# A nanobody against a TrfB repressor domain protein

The target is a TrfB transcriptional repressor domain-containing protein from Pseudomonadota, possibly just one domain of it.

Target sequence: MRGKKRLTAQEFETIRPYLSRLKERNIHAIYQILVEGRKQTDVADELGVTTKAVSQMVGKAWQSHIERGERPEGWMSLSVTLPPDMAEIVKDMERKARENLTKGHS

Starting nanobody sequence: EVQLVESGGGLVQAGGSLRLSCAASGSISNFYASRWYRQAPGKQRELVASIYSDGFIIYVDSVKGRFTISRDNAENTLYLQMNSLKPEDTAVYYCWDSVDRTGEIAYWGQGTQVTVSS

The site is mostly helical, including target residues A9, Q10, E13, R16, P17, E24, H28 and Y31, with S20 and L22 in a loop. Numbering is sequential along each chain, not by an antibody scheme.

All structures, and all judgments of whether binding rises, falls or holds, are computed rather than measured. Each variant changes the nanobody and is compared with the working design, the best so far.

## Around the binding loops

What is the verdict on A33V with A106S?

Result: Predicted to be beneficial, and the variant becomes the working design. Neither position, in CDR1 and CDR3 respectively, touches the target steadily before or after, so contacts do not explain the gain.

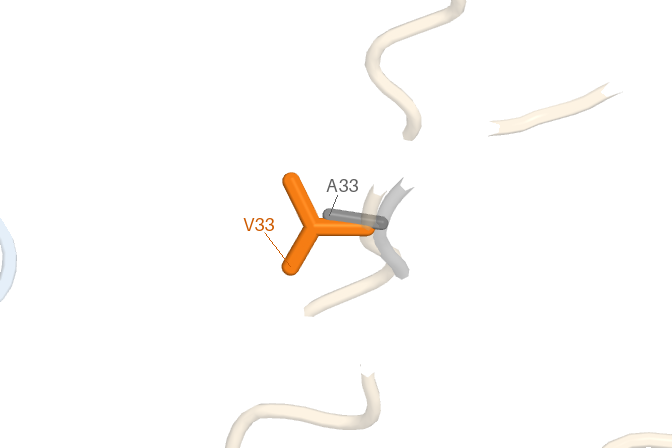
A33V, with no target residue near enough to draw; close-ups show old side chains in gray, new ones in orange and target residues in blue. Dashes in these pictures mark polar contacts in a single prediction; the discussion ignores those that don't recur across predictions.

After R35K and Y59G, does the nanobody bind more or less avidly?

Result: Less avidly, the prediction says. In CDR1, lysine keeps arginine's salt bridge to target E13 but loses its packing there. Position 59 in CDR2 stops grazing target Y31, and framework L47 no longer packs on target A9. Keeping the charge may not make up for a looser fit.

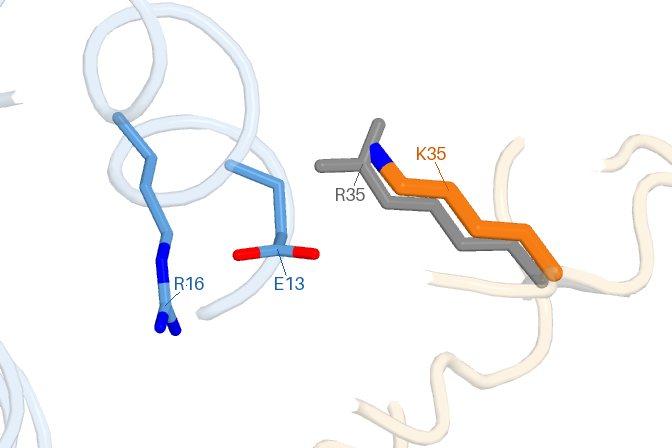
R35K beside target E13 and R16.

Is the Y52H, D54H, F56H variant better, worse or tied?

Result: Far worse in the model, with no reliable pose. In the working design's CDR2, Y52 hydrogen-bonds to target E13 and packs on E13 and R16. D54 hydrogen-bonds to target H28, and F56 rests on target H28 and Y31. Histidines probably cannot reproduce this mix of reach, polarity and hydrophobic surface.

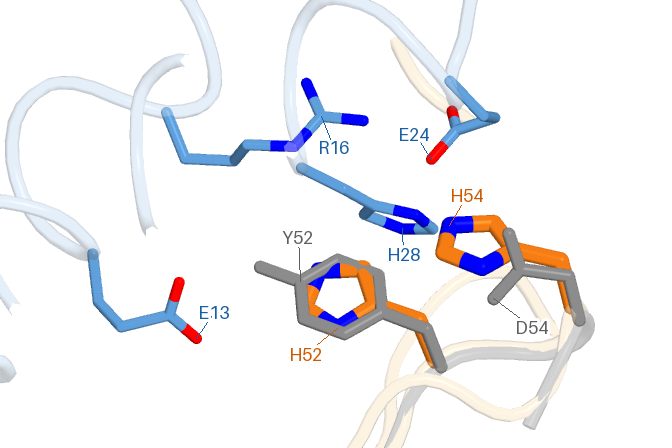
Y52H and D54H overlaid on the earlier pose, with target E13, R16, E24 and H28.

How do D54H and R101H fare?

Result: Predicted to be highly detrimental, leaving the placement uncertain. R101 in CDR3 normally forms a salt bridge with target E24, hydrogen-bonds to the backbone of target S20 and L22, and packs on S20. Shorter, mostly neutral histidine seems ill suited to that, though replacing D54 may also contribute.

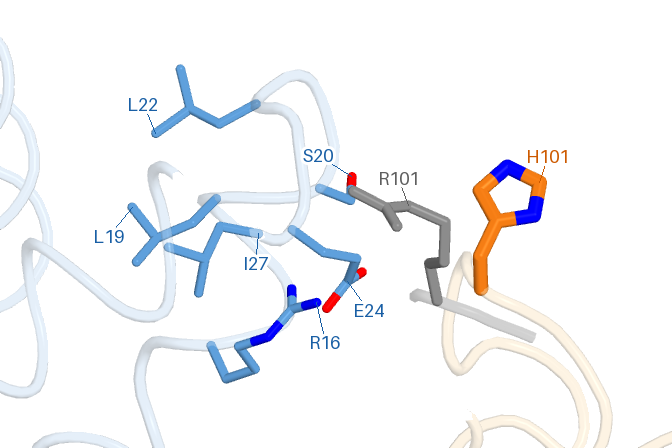
R101H overlaid on the earlier pose, with target R16, S20, L22 and E24.

Do T102S, G103Q and S106A strengthen or weaken binding?

Result: They are expected to strengthen it, and all are carried forward. Glutamine at 103 packs on target P17, where glycine made no steady contact. Position 102 still only brushes target P17 and S20, and 106, alanine again, has no steady partner. The new packing is a plausible cause, though not isolated.

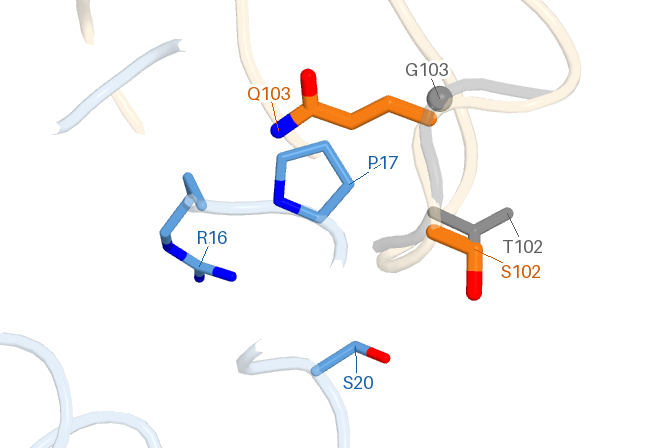
T102S and G103Q near target R16, P17 and S20.

## The face around target E13 and Y31

Where does the R35V, F56H, I58F variant rank?

Result: Far lower, with no dependable predicted complex. Valine cannot form R35's salt bridge to target E13, and histidine is more polar than F56. In CDR2, I58 fits against target F12, E13 and Y31, where phenylalanine may be too bulky.

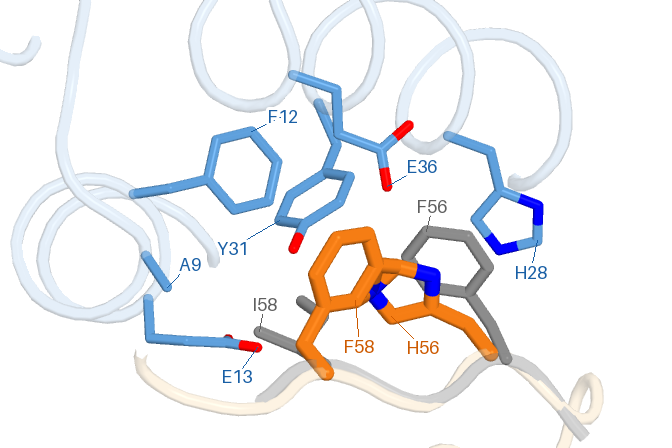
I58F and F56H overlaid on the earlier pose, with target F12, E13, H28 and Y31.

What is the verdict on Y52H with I58E?

Result: Strongly detrimental by prediction, and the pose is unresolved. Both original residues pack on target E13. Histidine shortens the reach from position 52, while glutamate replaces a hydrophobic contact with a negative charge that would probably repel E13.

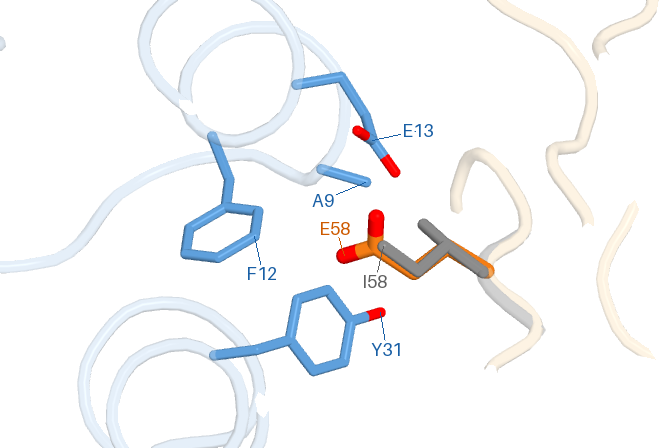
I58E overlaid on the earlier pose, with target A9, F12, E13 and Y31.

With Y52R and Q103Y, is binding tighter or looser?

Result: Much looser, the model suggests, and no convincing pose emerges. Arginine might pair with target E13, but it gives up Y52's ring and brings positive charge near target R16. Whether tyrosine could take over Q103's packing on target P17 remains unknown.

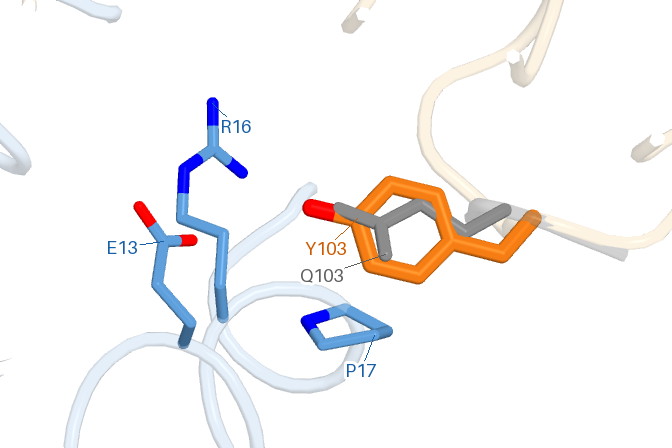
Q103Y overlaid on the earlier pose, with target E13, R16 and P17.

Is R35N with I58E better, worse or a tie?

Result: Computed to be far worse, without a trustworthy placement. The pair removes the positive partner of target E13 and puts an acid beside it in place of I58's packing. Both shifts plausibly work against this acidic patch.

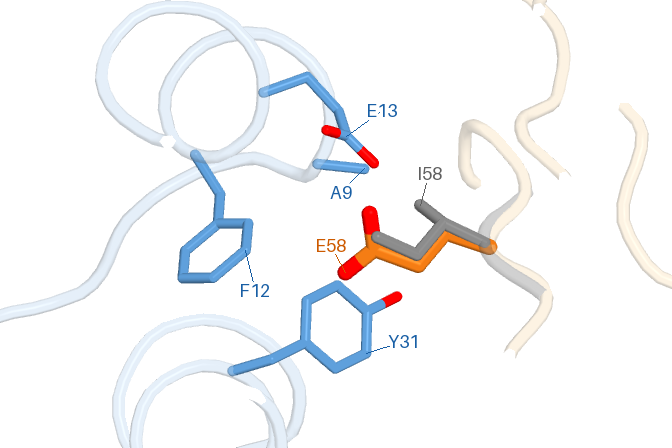
I58E overlaid on the earlier pose, near target F12, E13 and Y31.

## The stretch from target R16 to E24

How do Y32D and Y59R fare?

Result: Predicted to be very detrimental, with no settled pose. Y32 in CDR1 hydrogen-bonds to and packs on target R16 and E24. Aspartate is probably too short to span them and could repel E24. Y59 only skims target A9 and Y31, but arginine's effect there cannot be separated out.

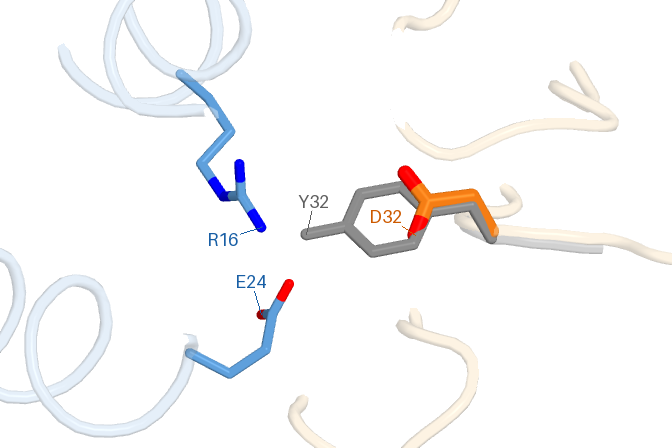
Y32D overlaid on the earlier pose, with target R16 and E24.

After N30S and S102G, is binding more or less avid?

Result: Apparently neither; predicted binding is about unchanged, and the working design stays. Position 30 in CDR1 has no steady contact either way, and glycine at 102 brushes target P17 and S20 as serine does. Little seems to depend on these side chains.

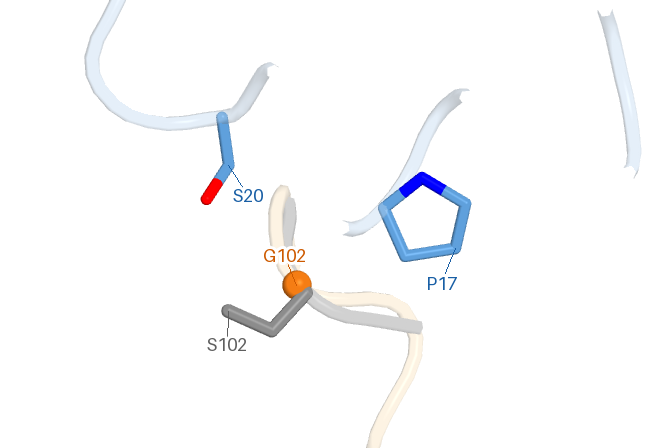
S102G near target P17 and S20.

Where does Y32S with Y59G rank?

Result: Far lower in the prediction, which cannot place the nanobody reliably. Serine keeps a hydroxyl but lacks the ring that carries it toward target R16 and E24. Y59G also appears in the milder loss with R35K, which suggests that Y32's size matters.

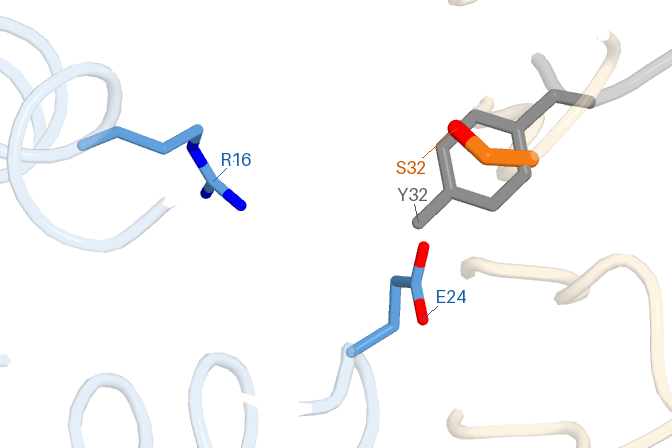
Y32S with target R16 and E24.

## CDR2 and its neighbors

What is the verdict on R35I with S50P?

Result: Expected to be severely detrimental, with no credible pose. Isoleucine cannot form R35's salt bridge to target E13, and proline lacks the hydroxyl that S50 in CDR2 offers the same residue. Proline may also distort the strand.

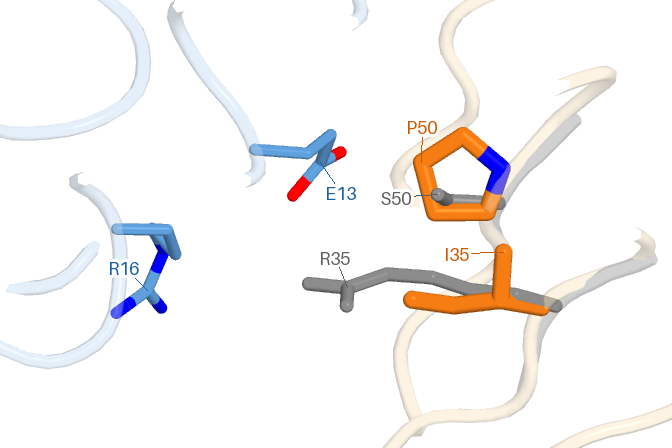
R35I and S50P overlaid on the earlier pose, with target E13 and R16.

Do D54F and Y59H raise or lower affinity?

Result: They lower predicted affinity. Phenylalanine removes a negative charge near target E24 and packs on E24 and I27, but forfeits the hydrogen bond to target H28. Binder Y32 loses its hydrogen bond to E24 and its packing on E24 and R16, although binder Y52 gains a hydrogen bond to R16. H59 just grazes target Y31. The lost polar contacts may outweigh the new packing.

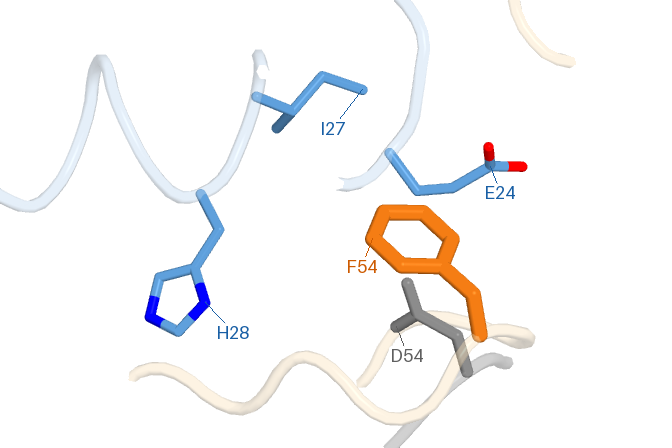
D54F among target E24, I27 and H28.

Is D54F with Y59W better, worse or tied?

Result: Modelled as far worse. F54 packs on target E24, again without the hydrogen bond to H28, and W59 skims target A9 and Y31 as tyrosine does. Losing that bond may contribute, but the contacts do not explain so steep a drop.

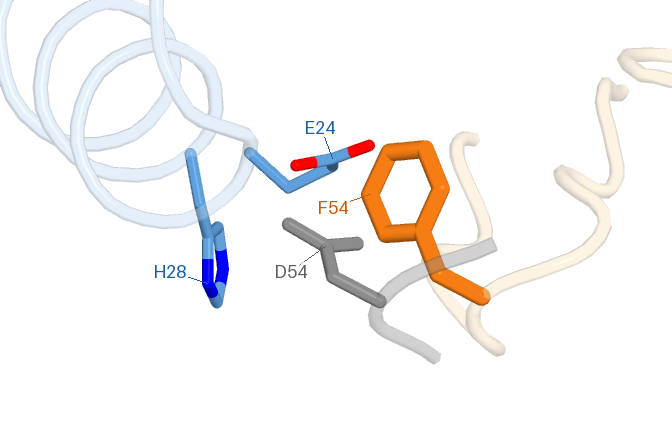
D54F beside target E24 and H28.

How do S50N, I58F and R101H fare?

Result: Highly detrimental in the computation, and the placement is unclear. Larger residues at 50 and 58 may crowd target E13. Histidine at 101 would ease a like-charge approach to target R16, but probably sacrifices the salt bridge to target E24 and the backbone bonds to S20 and L22.

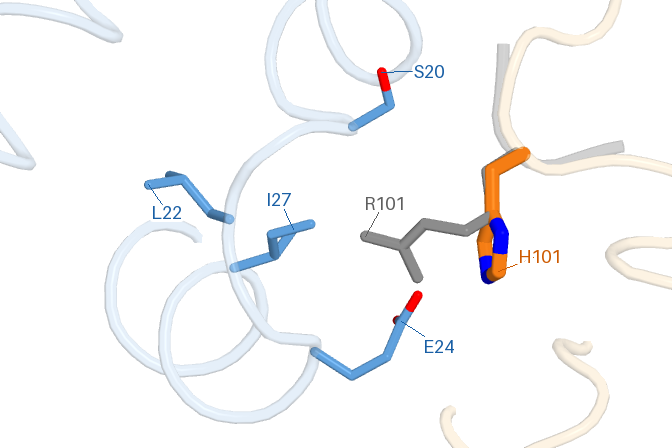
R101H overlaid on the earlier pose, with target S20, L22, E24 and I27.

After S50G and Y52F, does the nanobody bind more or less avidly?

Result: Much less avidly, by prediction, with no reliable pose. Both changes remove a hydroxyl from a residue that hydrogen-bonds to target E13. Since position 52 keeps its ring, aromatic packing alone seems insufficient, although glycine could also loosen the strand.

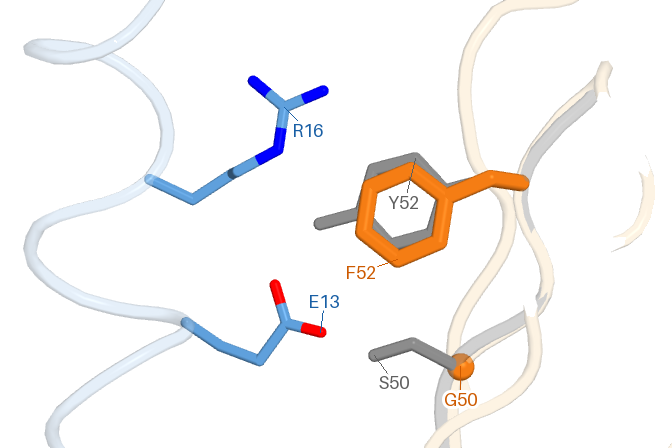
Y52F and S50G overlaid on the earlier pose, with target E13 and R16.

## The edges near target P17 and H28

Where does Q103L with A106S rank?

Result: Higher in the prediction, so it becomes the working design. Leucine packs on target P17 as glutamine does, and its nonpolar side chain may suit the proline ring better. S106 makes no steady contact. Around target R16, binder Y52 gains a hydrogen bond, Y32 loses packing, and R101's like charge is no longer close. Neither change can take sole credit.

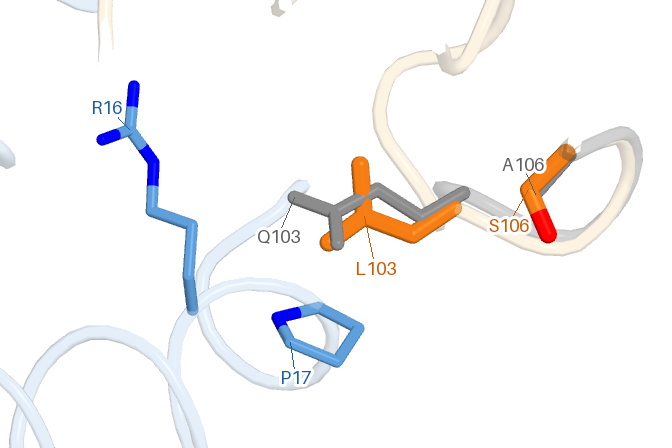
Q103L and A106S, with target R16 and P17.

What is the verdict on F56I with Y59W?

Result: Predicted to be detrimental. Isoleucine keeps the packing on target H28 but loses target Y31, which W59 only grazes. Binder D54 also loses its hydrogen bond to H28. A broad, flat ring at 56 probably spans these target residues better.

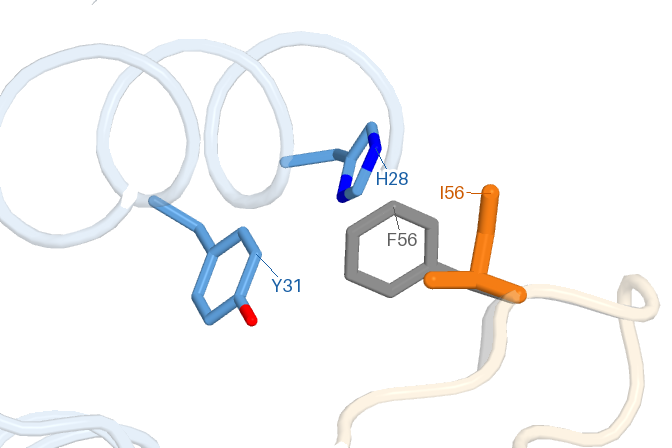
F56I with target H28 and Y31.

## What the target wants

The best design overall carries A33V, T102S, G103L and A106S relative to the start. It is predicted to be far better than the starting nanobody, and its interface is modelled with confidence.

Final nanobody sequence: EVQLVESGGGLVQAGGSLRLSCAASGSISNFYVSRWYRQAPGKQRELVASIYSDGFIIYVDSVKGRFTISRDNAENTLYLQMNSLKPEDTAVYYCWDSVDRSLEISYWGQGTQVTVSS

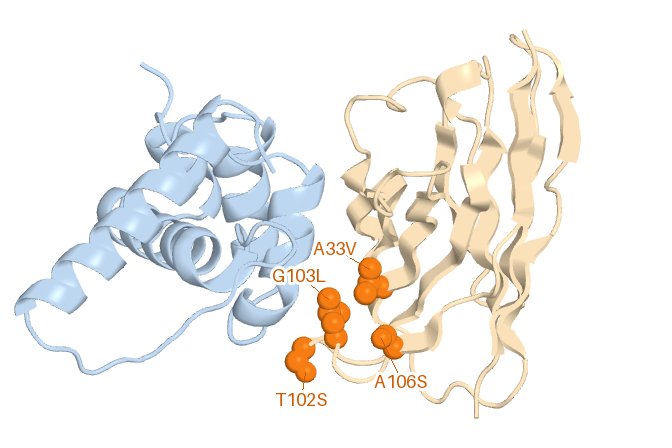
The final complex, with the target pale blue, the binder pale orange and side chains that differ from the start as orange spheres.

Because changes come in groups, individual roles are inferences. Around target E13, the predictions favor arginine at binder position 35, a small hydroxyl at 50, tyrosine at 52 and hydrophobic isoleucine at 58. Framework L47, never varied, packs on target Q10 and E13.

Toward target E24, they favor tyrosine at 32, which also reaches target R16, and arginine at 101, which also grips the target's loop backbone. Target H28 appears to suit aspartate at 54, despite the nearby like charge, and phenylalanine at 56, which extends to target Y31. Leucine at 103 offers a nonpolar surface for target P17.

The predictions discourage adding acids beside target E13 or E24, stripping hydroxyls or positive charge from their partners, and swapping central contacts for histidine. Binder positions 30 and 102 look tolerant of small residues, while no variant replacing Y59 improves. The modelled gains come from keeping the central contacts and adjusting their surroundings.